Researcher: One aspartate on the target, a DUF4911 domain-containing protein from Desulfobacterales, is ringed by heavy-chain residues of the starting antibody Fv.

The target is: MQSVLKEYMVDKTKIGFIRFIFEAYEGIAVVTTLEAGTGHIRLAMPPDRQEEVNMVTQALKKDFYFEPR

The starting design is: VH: EVQLLESGGGLVQPGGSLRLSCAASGFTFSDYTMSWVRQAPGKGLEWVSSIWAGTGWTWYADSVKGRFTISRDNSKNTLYLQMNSLRAEDTAVYYCARANEGRKGYGHGLGVWGQGTTVTVSS VL: QAVLTQPASLSASPGASASLTCTLRSGINVGDHDIYWYQQKPGSPPQYLLRYYSDSDKQQGSGVPSRFSGSKDASANAGILLISGLQSEDEADYYCMIEHGPAFVFGGGTKLTVL

The two are predicted to dock like this:
Amino acid sequence: MQSVLKEYMVDKTKIGFIRFIFEAYEGIAVVTTLEAGTGHIRLAMPPDRQEEVNMVTQALKKDFYFEPR
Amino acid sequence: EVQLLESGGGLVQPGGSLRLSCAASGFTFSDYTMSWVRQAPGKGLEWVSSIWAGTGWTWYADSVKGRFTISRDNSKNTLYLQMNSLRAEDTAVYYCARANEGRKGYGHGLGVWGQGTTVTVSS
Amino acid sequence: QAVLTQPASLSASPGASASLTCTLRSGINVGDHDIYWYQQKPGSPPQYLLRYYSDSDKQQGSGVPSRFSGSKDASANAGILLISGLQSEDEADYYCMIEHGPAFVFGGGTKLTVL
């Protein structure tokens, strides 16, 4: 089963925190920084954890810029 | 005019408790992450705790985790720090600080600072 | 193993320039961080001076003179605060800061003396 990849534009100052959160949450998503200066990241997740990842990303969106690309 | 005014400091014995308050004005309080930063006499700045505007998530320095609780009351434009099990090393000036930008903005940091309130933990 | 390291003191003459460094620990790349700078005079709270990420992504604090500027030295893994045209009122403690995970981390501070 292949990982699902989703890209986002986020507040660049929060990339470290986003990584911290997903690592603490059972590692349900792996964060890759595609371009740090613009806040361009990619999340890799198992297909069966997409709903949980979406719940986390929607919560984070309440506090800082976090939008699908 | 953006203003932050801390209160509630004082002299307390080790093991005691204090609650600090920070009254905010001049901005939409509920849009901003708020933080406490302390400075022991003759020492540098040490971040203590933050509370995020949207989620309300709270974060603590390891040195205070389990003893201090940050909270906010958006209806009163007030930030709080409940300090329990105080130790001599908690003696410091405690500053209230606001993020540079509100939520959804870029680049947060600590752009606005209060005058501080002094906590002295001494037997 | 401090996250941010600053020299404890620096002296410079009026009218000269001072270059204050803030070195990040190995494993934390200065290129990935906004570097925040604060000035603190005795008996006063810290004051925000500026943020530097790049020449196209920086911010001067309100009322902060343009003789204060930020930069980075990638080879030294350091943020830099440059103060040109030093004045006696620039004598103060200077702190750098980064956001590291959910925490804000300060350097130990540099005491700038203007002789």

Modeller: All the structures and binding outcomes here are computed, and none is measured. HC and LC mark the binder's heavy and light chains, and unprefixed residues are the target's. Numbering is sequential along each chain.

Researcher: The first round is LC P102L, in CDR-L3, where proline rests against Phe17 and Phe20. Does it make the association less stable?

Modeller: Yes, predicted stability falls sharply, and no reliable pose emerges. The compact, rigid proline probably fits those aromatic rings in a way leucine cannot.

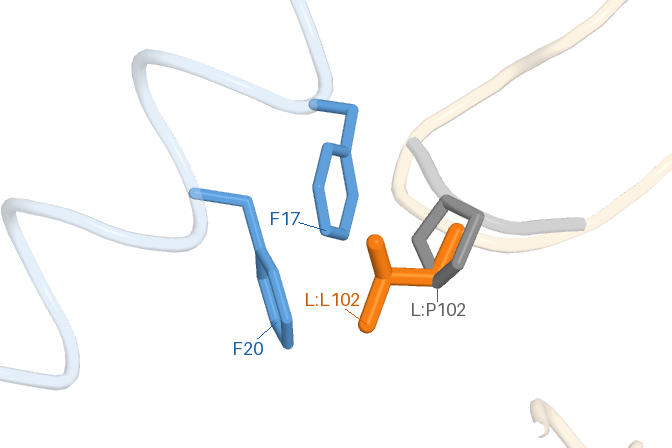
LC P102L is laid onto the earlier pose beside Phe17 and Phe20, with the old side chain gray, the new orange and target residues blue. Only one of the repeated predictions is pictured each time, with dashes for its possible hydrogen bonds; some don't hold up in repeat predictions, and the text doesn't count them.

Researcher: In CDR-H3, HC Lys104 hydrogen-bonds to the Lys61 backbone. Does HC K104Y help or hurt?

Modeller: Neither, by prediction, so lysine stays. Tyrosine only grazes Lys61 and Lys62, suggesting that the bond contributes little.

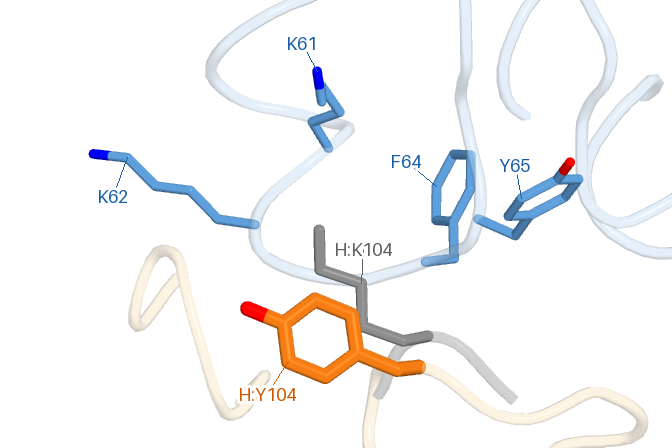
HC K104Y is shown with Lys61, Lys62, Phe64 and Tyr65.

Researcher: HC H108I replaces a histidine that hydrogen-bonds to Asp11 and leans on Lys14. Tighter, looser or the same?

Modeller: Looser in the model, with an uncertain pose. Isoleucine's side chain cannot hydrogen-bond, so it probably suits this charged patch poorly.

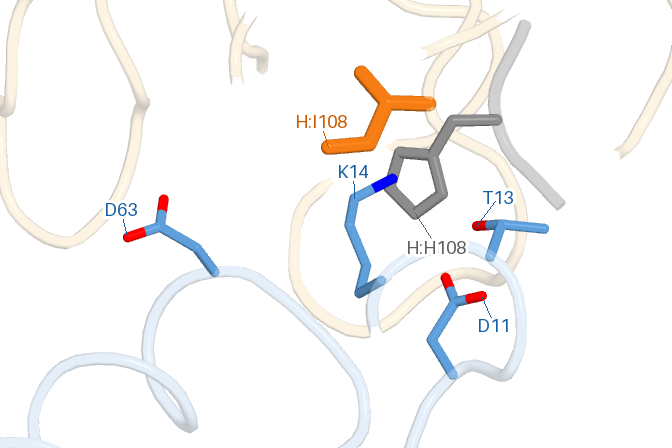
HC H108I is shown with Asp11, Thr13, Lys14 and Asp63.

Researcher: In CDR-H2, HC Gly54 bonds through its backbone to that ringed aspartate, Asp63. Does HC G54R damage the interface?

Modeller: No, predicted binding benefits, and this becomes the working design. Arginine keeps the backbone bond and lies against Lys62 and Asp63, and that added surface may explain the gain. Elsewhere, HC Arg103 gains a salt bridge to Asp11 but nears the like-charged Lys12, HC Lys104 meets Tyr65, and HC Tyr106 leaves Asp11.

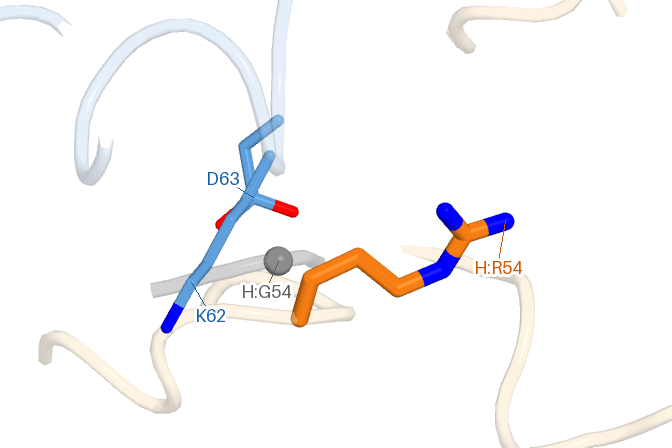
HC G54R is shown with Lys62 and Asp63.

Researcher: LC Y53A removes a CDR-L2 ring that sits on Lys12 and Thr13. Where does it land relative to the working design?

Modeller: Below it in predicted binding. Alanine makes no lasting contact, probably being too short, and HC His108 also loses its bond to Asp11.

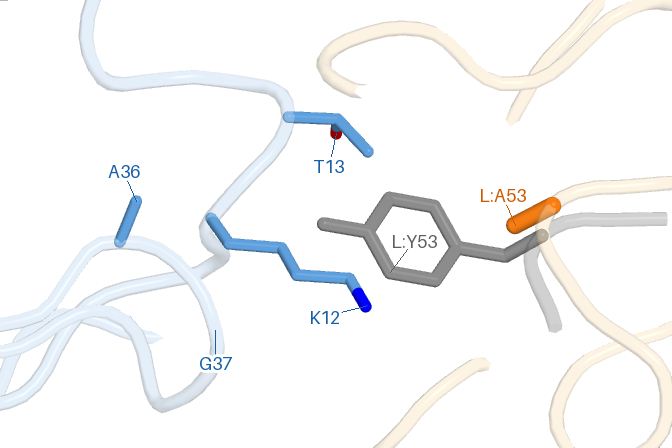
LC Y53A is shown with Lys12, Thr13, Ala36 and Gly37.

Researcher: HC Trp52 touches Phe17, Asp63 and Phe64. True or false: HC W52E changes binding very little.

Modeller: False; modelled binding deteriorates greatly, leaving no trustworthy pose. Glutamate likely forfeits the aromatic packing while bringing negative charge near Asp63.

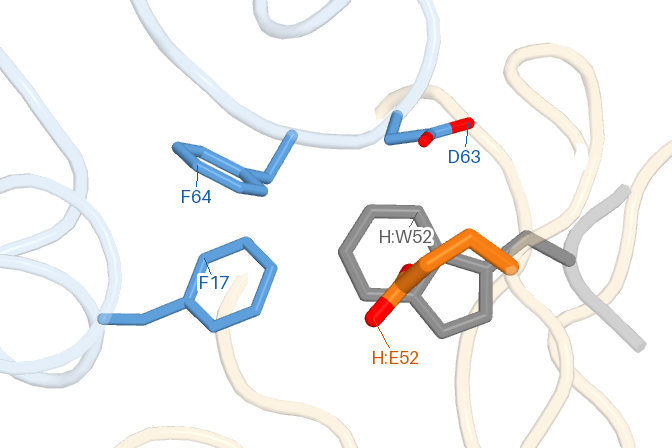
HC W52E is shown with Phe17, Asp63 and Phe64.

Researcher: HC Thr55 touches Lys62 and hydrogen-bonds to Asp63 through both backbone and side chain. Does HC T55Y destabilize the association?

Modeller: No, the association is predicted to be more stable, and the mutation is kept. Tyrosine bonds to the Met55 backbone and covers Val56 and Ala59. The pose shifts, with HC Trp52 trading its packing against Phe17, Asp63 and Phe64 for Ile21, Ala59 and Leu60. A large ring plausibly suits this nonpolar helix face.

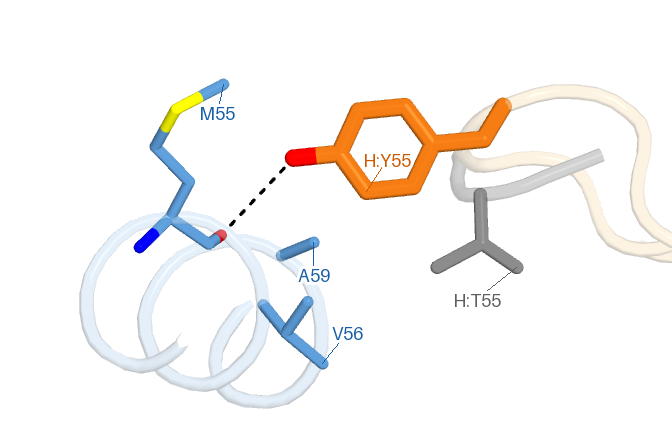
HC T55Y is shown with Met55, Val56 and Ala59, the old binder laid onto the new pose.

Researcher: HC Y55F removes the hydroxyl that bonds to Met55. Does that help or hurt?

Modeller: It helps, the prediction says, and phenylalanine joins the working design. The ring still covers Val56 and Ala59. No new contact explains the gain, but burying the hydroxyl may cost more than its bond repays.

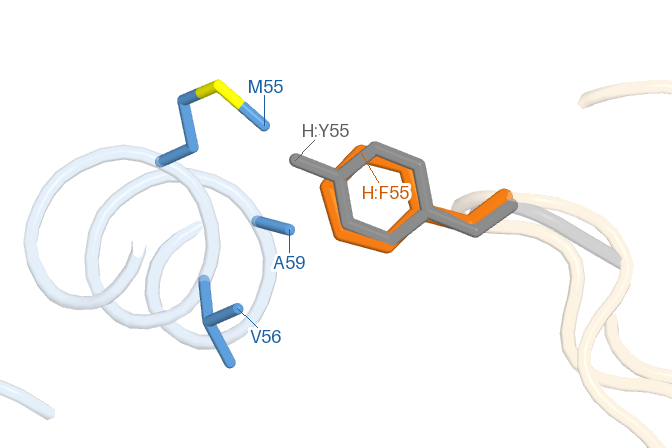
HC Y55F is shown with Met55, Val56 and Ala59.

Researcher: HC Gly102 has no consistent contact with the target. What is the verdict on HC G102Q?

Modeller: Looser binding is predicted. Glutamine finds no steady partner either, so contacts don't explain it. The loop may need glycine's flexibility.

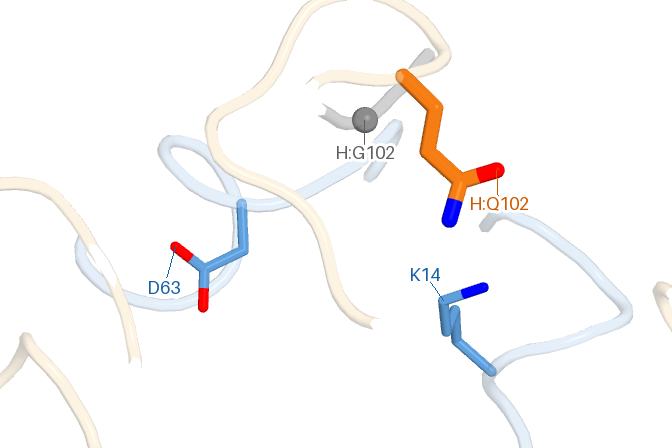
HC G102Q is shown with Lys14 and Asp63.

Researcher: HC Arg54 now lies along Ala59 and Lys62 and forms a salt bridge with Asp63. Does going back with HC R54G harm the interface?

Modeller: Yes, computed binding suffers badly, and the pose becomes unreliable. Glycine supports a pose in the starting design, so the shifted arrangement seems to depend more on arginine's charge and reach.

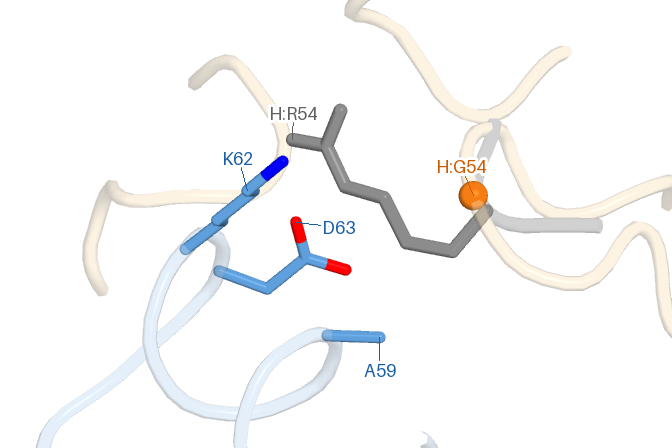
HC R54G is laid onto the earlier pose beside Ala59, Lys62 and Asp63.

Researcher: LC Tyr53 now hydrogen-bonds to Lys12 while resting on it and Thr13. Where does LC Y53W land?

Modeller: Far below the working design, by prediction. Tryptophan touches both residues but loses the bond. That loss and the extra bulk may contribute, though the contacts hardly explain so large a drop.

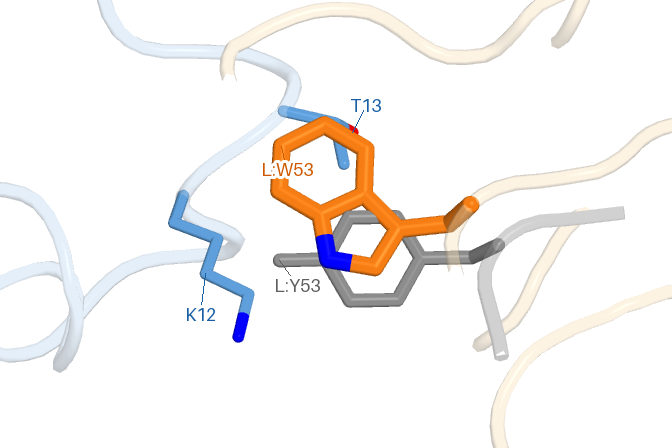
LC Y53W is shown with Lys12 and Thr13.

Researcher: HC Gly105 only brushes Lys62 and Asp63. True or false: HC G105E makes little difference.

Modeller: False; predicted binding weakens. Glutamate just skims Lys62 without forming a salt bridge, and a new bond from HC His108 to Asp63 evidently does not compensate.

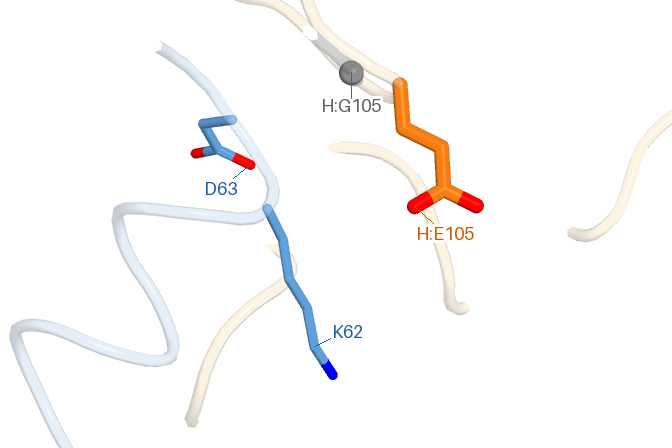
HC G105E is shown with Lys62 and Asp63.

Researcher: Does the smaller HC G105A, at that same lightly touching glycine, make the association less stable?

Modeller: Yes, modelled stability drops, and alanine holds no regular contact. With both a charged and a small neutral replacement faring worse, glycine's backbone freedom may be what matters.

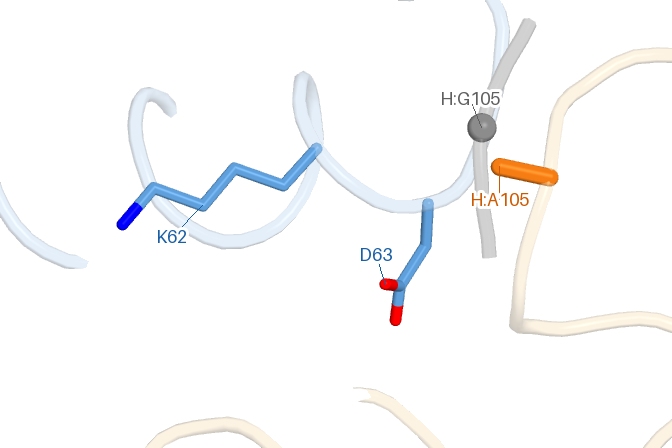
HC G105A is shown with Lys62 and Asp63.

Researcher: HC Trp52 now nestles against Ile21, Ala59 and Leu60 and hydrogen-bonds to Asp63. Does HC W52Q help or hurt?

Modeller: It hurts predicted binding severely, and no dependable pose results. Glutamine can donate a hydrogen bond, but presumably lacks the nonpolar surface needed here.

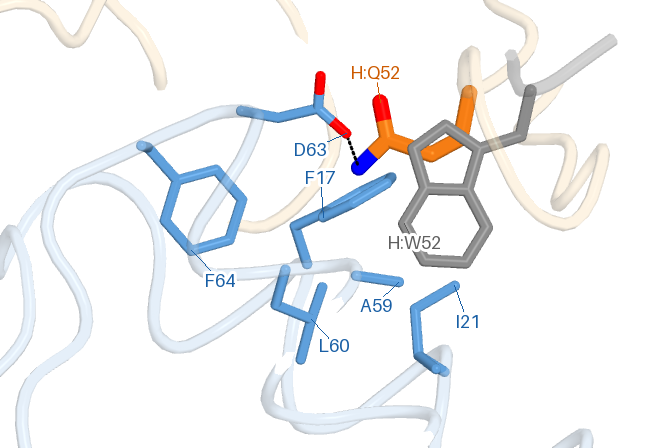
HC W52Q is shown with Phe17, Ile21, Ala59, Leu60, Asp63 and Phe64.

Researcher: HC W52F puts a different ring among those same neighbours. Tighter, looser or the same?

Modeller: Much looser in the model. The pose shifts, placing phenylalanine on Phe17, Asp63 and Phe64, like tryptophan in the starting design. The backbones of HC Ala53 and HC Arg54 bond to Asp63, but the arginine loses its salt bridge and its contact with Ala59, and HC Phe55 trades Val56 for Lys62. Tryptophan's broad ring and NH together probably secure the working design's pose.

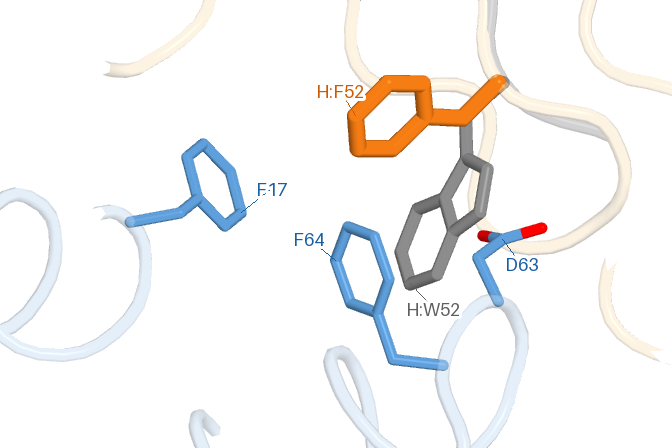
HC W52F is shown with Phe17, Asp63 and Phe64, the old binder laid onto the new pose.

Researcher: HC R54N replaces the arginine spanning Ala59, Lys62 and Asp63. Does it damage the interface?

Modeller: Yes, binding is expected to suffer. Asparagine touches Ala59 and bonds to its backbone, but gives up Lys62 and the salt bridge. That partial hold may be why it costs less than glycine.

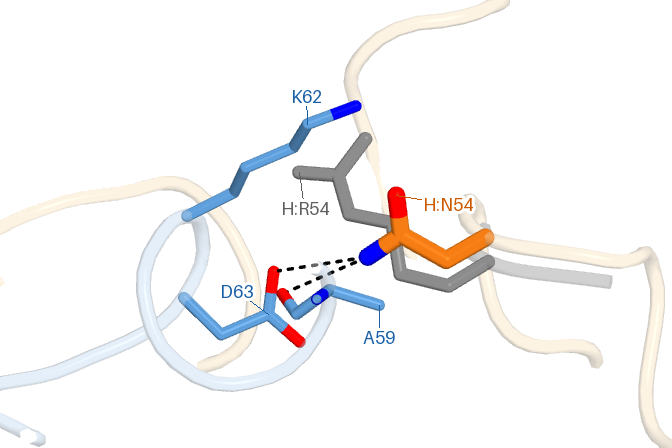
HC R54N is shown with Ala59, Lys62 and Asp63.

Researcher: Which design ranks highest overall?

Modeller: The one carrying HC G54R+T55F. It is predicted to bind far better than the start, with moderate confidence in the interface.

Its sequence is: VH: EVQLLESGGGLVQPGGSLRLSCAASGFTFSDYTMSWVRQAPGKGLEWVSSIWARFGWTWYADSVKGRFTISRDNSKNTLYLQMNSLRAEDTAVYYCARANEGRKGYGHGLGVWGQGTTVTVSS VL: QAVLTQPASLSASPGASASLTCTLRSGINVGDHDIYWYQQKPGSPPQYLLRYYSDSDKQQGSGVPSRFSGSKDASANAGILLISGLQSEDEADYYCMIEHGPAFVFGGGTKLTVL

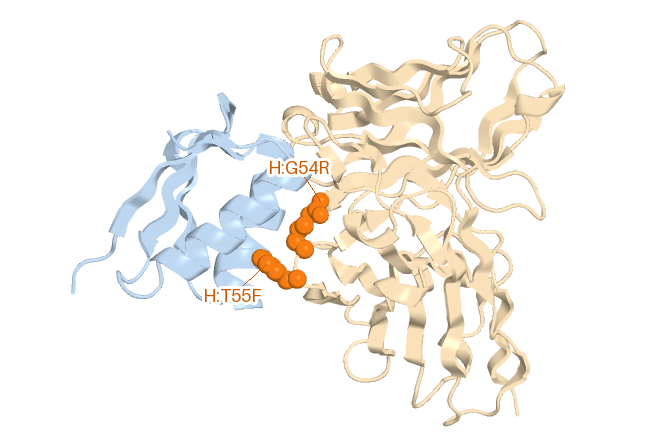
The final complex has the target in pale blue, the binder in pale orange and side chains that differ from the start as orange spheres.

Researcher: What does this target want from a binder?

Modeller: The predictions favor large CDR-H2 side chains against its helices: tryptophan at HC 52 for nonpolar packing and a bond to Asp63, arginine at HC 54 for the salt bridge to Asp63, and phenylalanine at HC 55 over Val56 and Ala59. Around them, they favor compact LC Pro102 on Phe20, hydrogen-bonding LC Tyr53 at Lys12, and polar HC His108 beside Lys14. HC Trp57, HC Trp59 and LC Glu99 also make contact, though no mutation tests them.

The predictions argue against smaller residues at HC 52 or HC 54, shrinking or enlarging LC Tyr53, and branched hydrophobic side chains at LC 102 or HC 108. They also favor leaving HC Gly102 and HC Gly105 alone, however little these touch the target.